The starting design is a 90-residue helical minibinder, modelled against an RGS domain-containing protein from Trachymyrmex zeteki. All structures and binding effects described here are computed; none is measured.

Target sequence: MSLTNQMFDCIKTNNLTKEELDRITDDVSKALIDPKGNELFESYLSQFKFSDGLASLRLYNTCSKILNEKHNRASQGNLSKESLESLIIKVKMIKETIEKDVTVIDFDVMTDLNQALMTKNKEKLVSVLERIKEECQNSLRNLHQNFRLYLLKNNVRN

Starting binder sequence: GRAEQNREYREQMMVLVEKLIRVIKEYPPGSPLREVAKELLKILKALLKYLEENPNASAAELERARRILRAVQREFKKVRRADEAAKAAQ

Helices 1 and 3 of the binder face the target. Binder residues Y9, Q12, R66, L69 and Q73 gather around the target's F107, while K19, R22 and K77 hydrogen-bond to the target backbone between I98 and V104. The binder's R66, R70 and R80 pair with the acidic target residues D108, D106 and D52, and the end of helix 3 lies on the target's F50. Each mutant is made from the best design so far and compared with it.

The first mutant, R22Q+Q73H+A88M, is predicted to favor binding. Methionine 88 keeps alanine's contact with the target's F50 and extends to L143 and N146, as a longer, flexible, nonpolar side chain can. H73 stays against the target's F107 but moves its backbone hydrogen bond from I105 and F107 to T103. Q22 gives up the bond to the target's K100. The added packing may outweigh that loss, though the effects cannot be separated. All three swaps are carried forward.

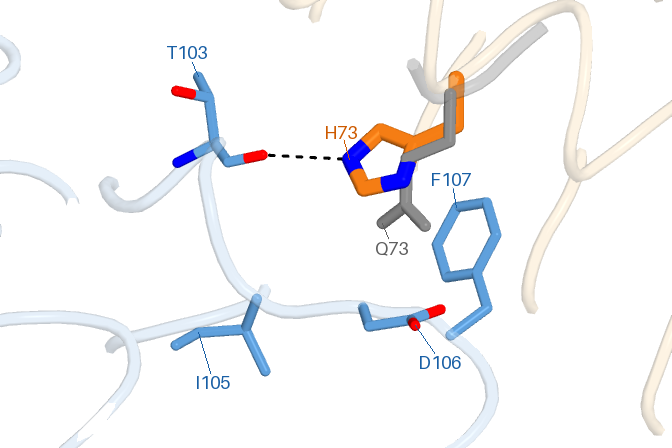
Q73H beside target residues T103, I105, D106 and F107, with the old side chain gray, the new one orange and the target blue. In every panel, a dashed line is a polar contact in that particular model; the text goes by what most predictions agree on, which may be fewer bonds.

The predicted affinity of E4M+L16V+H73W comes out far behind, and no reliable bound arrangement emerges. Beforehand, E4 only grazes the target's M118, whereas L16 and H73 both rest on its F107. Shortening one of these neighbors while enlarging the other may spoil the fit around that ring.

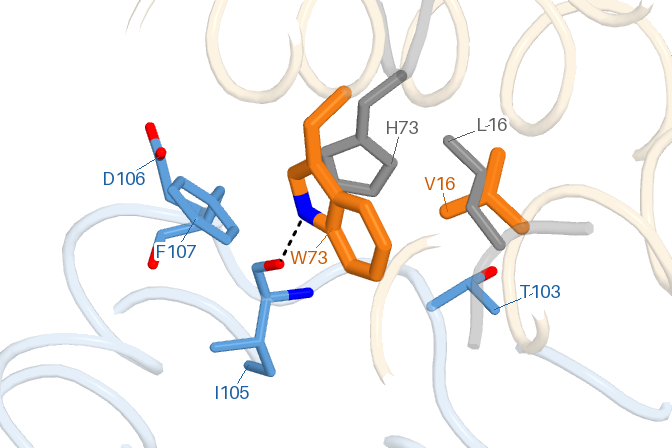
H73W and L16V with target residues T103, I105, D106 and F107.

The binder with Q22R+R34K+K87Q is expected to outbind the best design so far. Arginine returns to position 22 and again donates a hydrogen bond to the backbone of the target's K100. Position 34, on helix 2, has no lasting target contact with either side chain, and position 87 lies on the target's F50 in both forms. The recovered bond is a plausible, unproven cause. These swaps are kept.

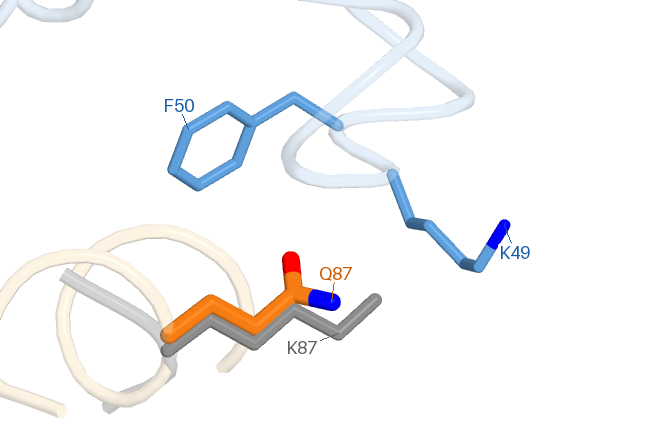
K87Q with target residues K49 and F50.

H73Q+R81A+M88A is unfavorable in the prediction. Q73 regains its original bonds to the target backbone at I105 and F107, and position 81 stays clear of the target. A88 still touches the target's F50 but cannot reach L143 or N146, and the binder's L16 leaves F107. Lost packing may be the cost.

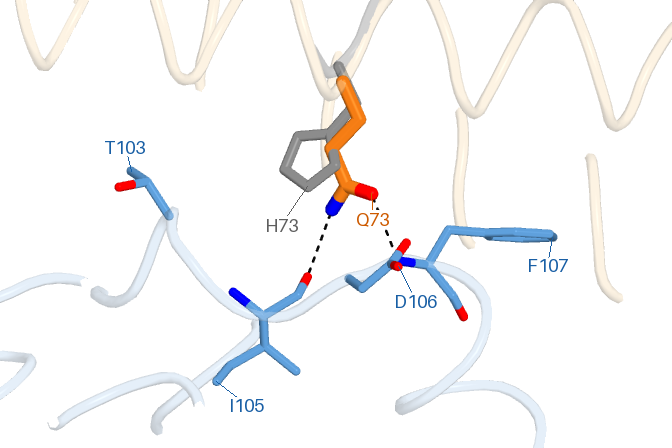
H73Q with target residues T103, I105, D106 and F107.

For V15R+L16V+H73Q, computed affinity falls far behind. R15 turns a packing contact with the target's E99 into a salt bridge, V16 still touches F107, and Q73 bonds to the backbone without packing on F107. However, the binder shifts, and its E8 and Q12 lose their hydrogen bonds to the target's T111. An attractive new charge pair does not guarantee a better interface.

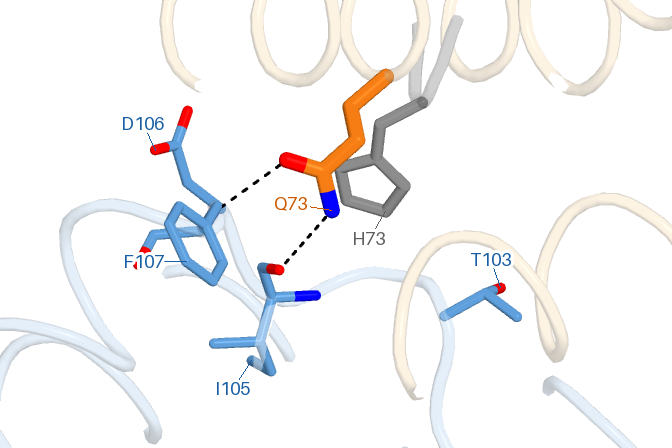
H73Q with target residues T103, I105, D106 and F107.

The binder with R81A alone is predicted to roughly match the best design so far and is not adopted. Neither side chain makes a lasting contact from this position on helix 3. This suggests that the earlier loss with H73Q+R81A+M88A comes from position 73, position 88 or both.

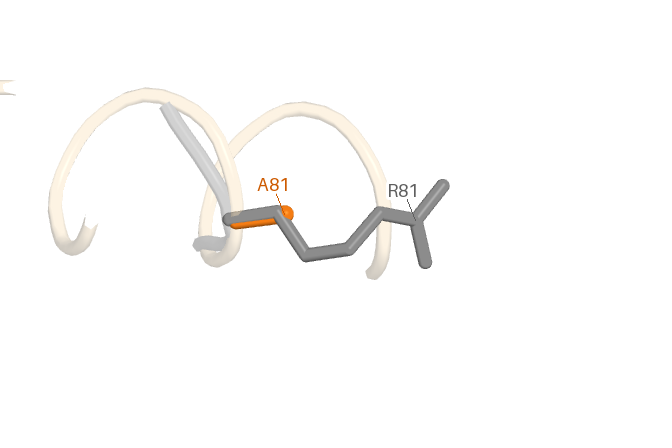
R81A, with no target residue near enough to draw.

M88Y is modelled as unfavorable for binding. Tyrosine keeps the contacts with the target's F50 and N146 but loses L143. A rigid ring probably follows this surface less well than a flexible methionine. Since the swap stands alone, it shows that extra bulk at position 88 is not sufficient.

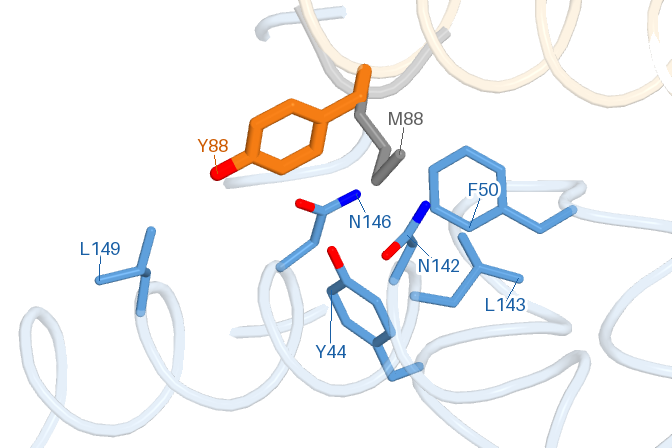
M88Y among target residues Y44, F50, N142, L143, N146 and L149.

With Q12L+H73Q+M88A, predicted affinity comes out behind. Leucine 12 still lies against the target's F107, but its hydrocarbon side chain cannot make glutamine's hydrogen bonds to T111 and the F107 backbone. Q73 returns to its starting contacts, and A88 again falls short of the target's L143 and N146. The latter two swaps have already featured in a setback, so leucine's share is unclear.

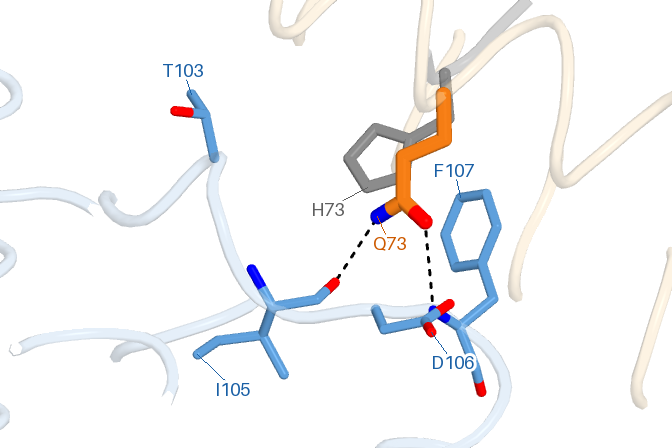
H73Q with target residues T103, I105, D106 and F107.

The binder with R22E+R70K+F76Y is expected to underperform by a wide margin. K70 preserves the salt bridge to the target's D108, and Y76 replaces packing on T103 with a hydrogen bond. Glutamate 22, however, cannot donate a bond to the target's K100 backbone, and the binder's K19 also loses its bonds to I98 and V102. Helix 1 losing its hold on this stretch is a likely explanation.

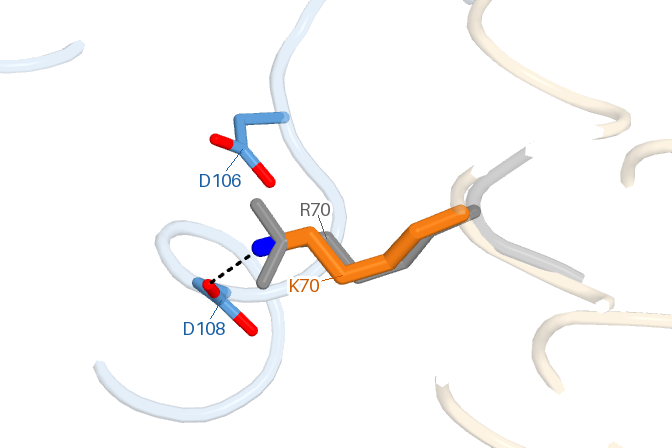
R70K with target residues D106 and D108.

E8R+K19N+E84Q is strongly unfavorable in the model, which finds no convincing placement for the binder. The swaps replace E8, bonded to the target's T111; K19, bonded to the backbone of I98 and V102; and E84, resting on F50 and L143. Asparagine may be too short to do lysine's job, but without a dependable structure this remains conjecture.

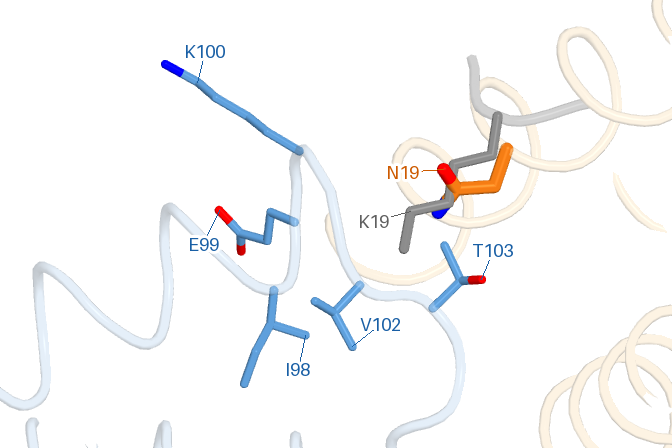
K19N with target residues I98, E99, K100, V102 and T103.

The computed affinity of Q12N+K19R+E84Q trails that of the best design so far. The shorter N12 touches the target's F107 but loses glutamine's hydrogen bonds. R19 abandons the target backbone at I98 and V102 for a salt bridge with D52 and contact with T103, while Q84 keeps L143 and loses F50. Even swaps that preserve charge or an amide group can change a residue's partners.

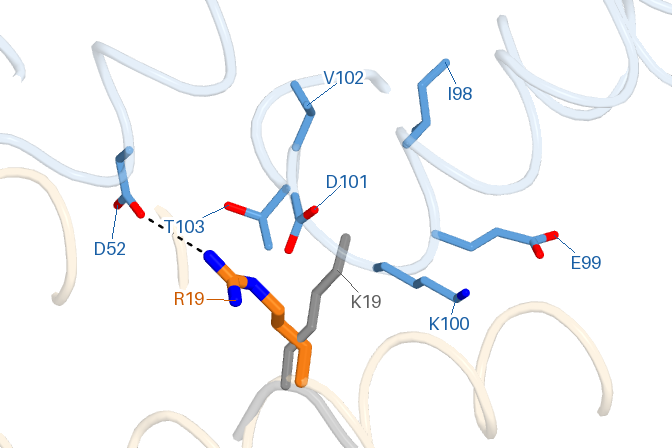
K19R with target residues D52, I98, E99, K100, D101, V102 and T103.

The binder with L69Q+R70Q+F76V is predicted to bind far more weakly, and its position on the target becomes uncertain. Together these helix 3 swaps put a polar group where leucine meets the target's F107, remove the charge paired with D108, and shrink the side chain covering T103. Any of these could contribute.

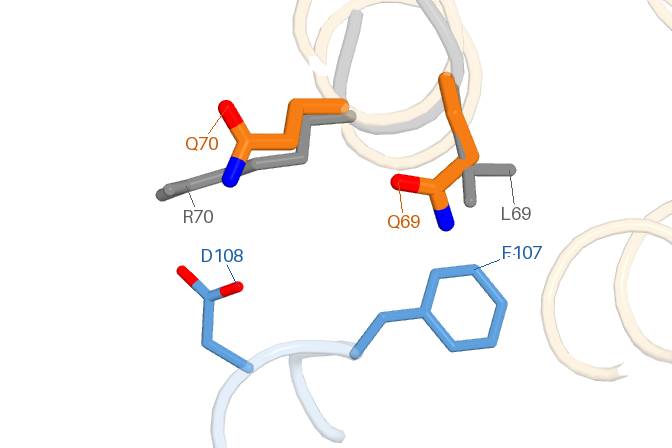
R70Q and L69Q, overlaid on the earlier design's pose, with target residues F107 and D108.

For E8T+V15H+K77F, the prediction is very unfavorable. The binder sits differently altogether: T8 leaves the target's T111 and just brushes L143, and H15 has no stable partner in place of E99. F77 lies on the target's E99, F107 and M110, where lysine had met V104 and D106. The new aromatic packing evidently does not make up for the arrangement it replaces.

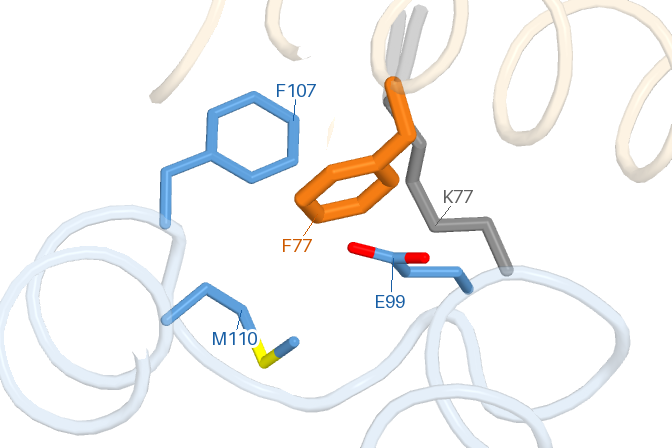
K77F, with the old binder overlaid on the new pose, beside target residues E99, F107 and M110.

The modelled affinity of E8F comes out ahead. Glutamate had hydrogen-bonded to the target's T111; phenylalanine instead spreads across F107, T111 and N114. Nearby, the binder's Y9 and R70 gain contact with F107 as L16 loses it, and Q12 switches its hydrogen bond from T111 to E99. Covering this patch with a broad nonpolar ring appears to be worth more than the lost polar contacts. E8F is carried forward.

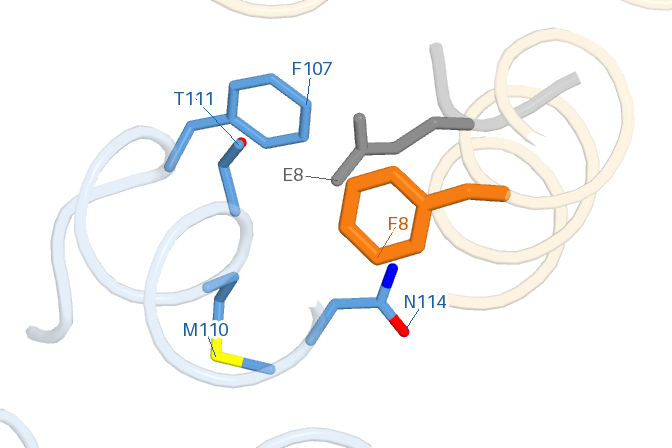
E8F with target residues F107, M110, T111 and N114.

The binder with Q12A is expected to underperform the best design so far. Glutamine both packs against the target's F107 and hydrogen-bonds to E99, whereas alanine makes no such bond and only skims the ring. This single swap shows that the side chain matters, probably through both its reach and its polar tip.

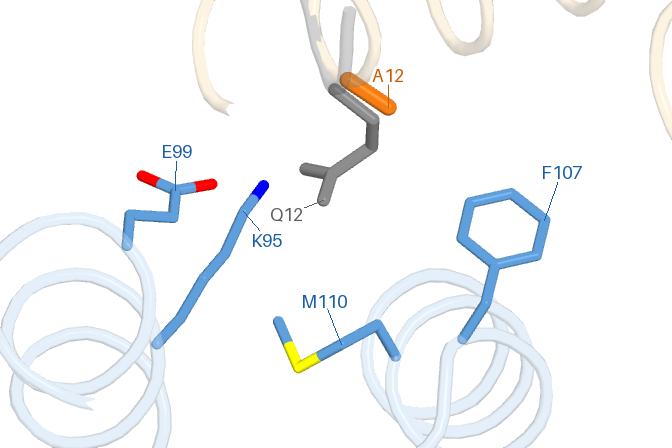
Q12A with target residues K95, E99, F107 and M110.

V15H+K77I+R80K has little net effect on predicted binding and is not kept. H15 adds a hydrogen bond to the target's E99, and K80 maintains the salt bridge with D52. I77 packs on the target's T103 and V104 but gives up the V104 backbone bond and the D106 salt bridge. Gains and losses may cancel; at least in this combination, position 77 can do without a charge.

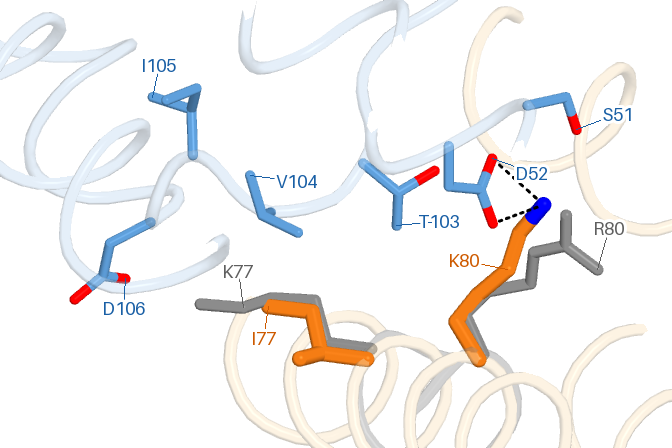
K77I and R80K with target residues S51, D52, T103, V104, I105 and D106.

The predicted affinity of Q12Y+K77W+R80S comes out far behind. Y12 lies on the target's E99, F107 and M110, and W77 lies on T103 and V104, bonding to the T103 backbone. S80 loses the D52 salt bridge. The binder also shifts, and its K19 lets go of the target's I98, E99 and V102. The large rings may gain local contacts by displacing other parts of the interface.

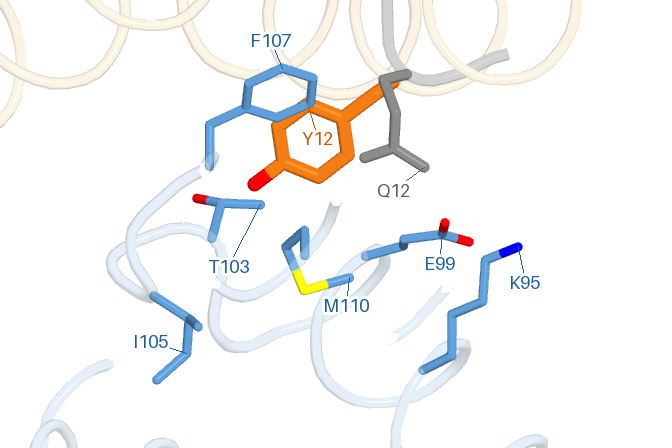
Q12Y with target residues K95, E99, T103, I105, F107 and M110.

The binder with F8Q+K77Y+R80N is predicted to fall well short, with no trustworthy complex to inspect. These swaps remove the ring covering the target's F107, T111 and N114, along with the positive charges paired with D106 and D52. Weakening both helices at once could account for the result.

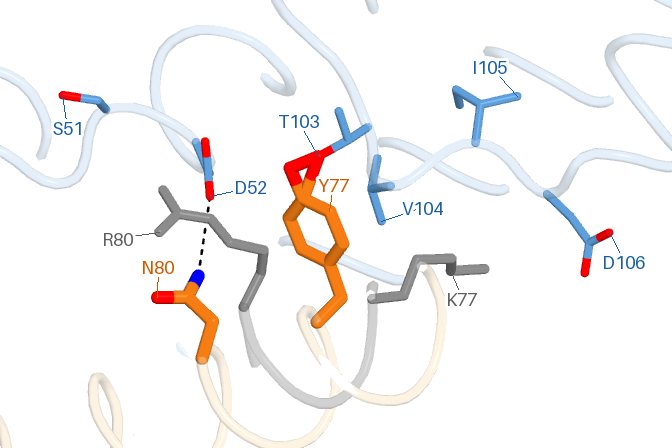
K77Y and R80N with target residues S51, D52, T103, V104, I105 and D106.

The best design overall is therefore the one that gained E8F. It differs from the start by E8F+R34K+Q73H+K87Q+A88M, its interface is confidently modelled, and its predicted binding is far better than the starting design's.

Final binder sequence: GRAEQNRFYREQMMVLVEKLIRVIKEYPPGSPLKEVAKELLKILKALLKYLEENPNASAAELERARRILRAVHREFKKVRRADEAAQMAQ

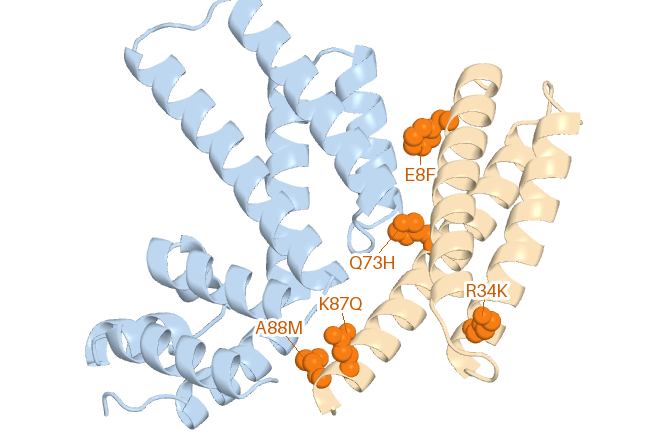
The whole final complex, with the target pale blue, the binder pale orange and the side chains that differ from the start as orange spheres.

For this target, the predictions favor close packing around its F107, supplied by binder residues F8, Y9, Q12, L69, R70 and H73. Single swaps support phenylalanine over glutamate at position 8 and glutamine over alanine at 12. At the other end of the interface, they support flexible methionine over tyrosine at 88, against the target's F50, N142, L143 and N146, with the binder's E84 and Q87 alongside.

The predictions also appear to favor long hydrogen-bond donors, K19 and R22, facing the target backbone at I98, K100 and V102, and positive side chains at binder positions 70 and 80 facing its D108 and D52. Position 77 can hold lysine or, in one combination, isoleucine, while position 81 tolerates alanine. Apart from position 81, these lessons rest on combined swaps and are less certain.

The changes to avoid, by these predictions, are trimming binder position 12 or 88, disturbing K19's backbone bonds, and removing the charge at 70 or 80. Aromatic rings at 77 and tryptophan at 73 also warrant caution, since every mutant carrying one is predicted to bind far worse, though always alongside other swaps.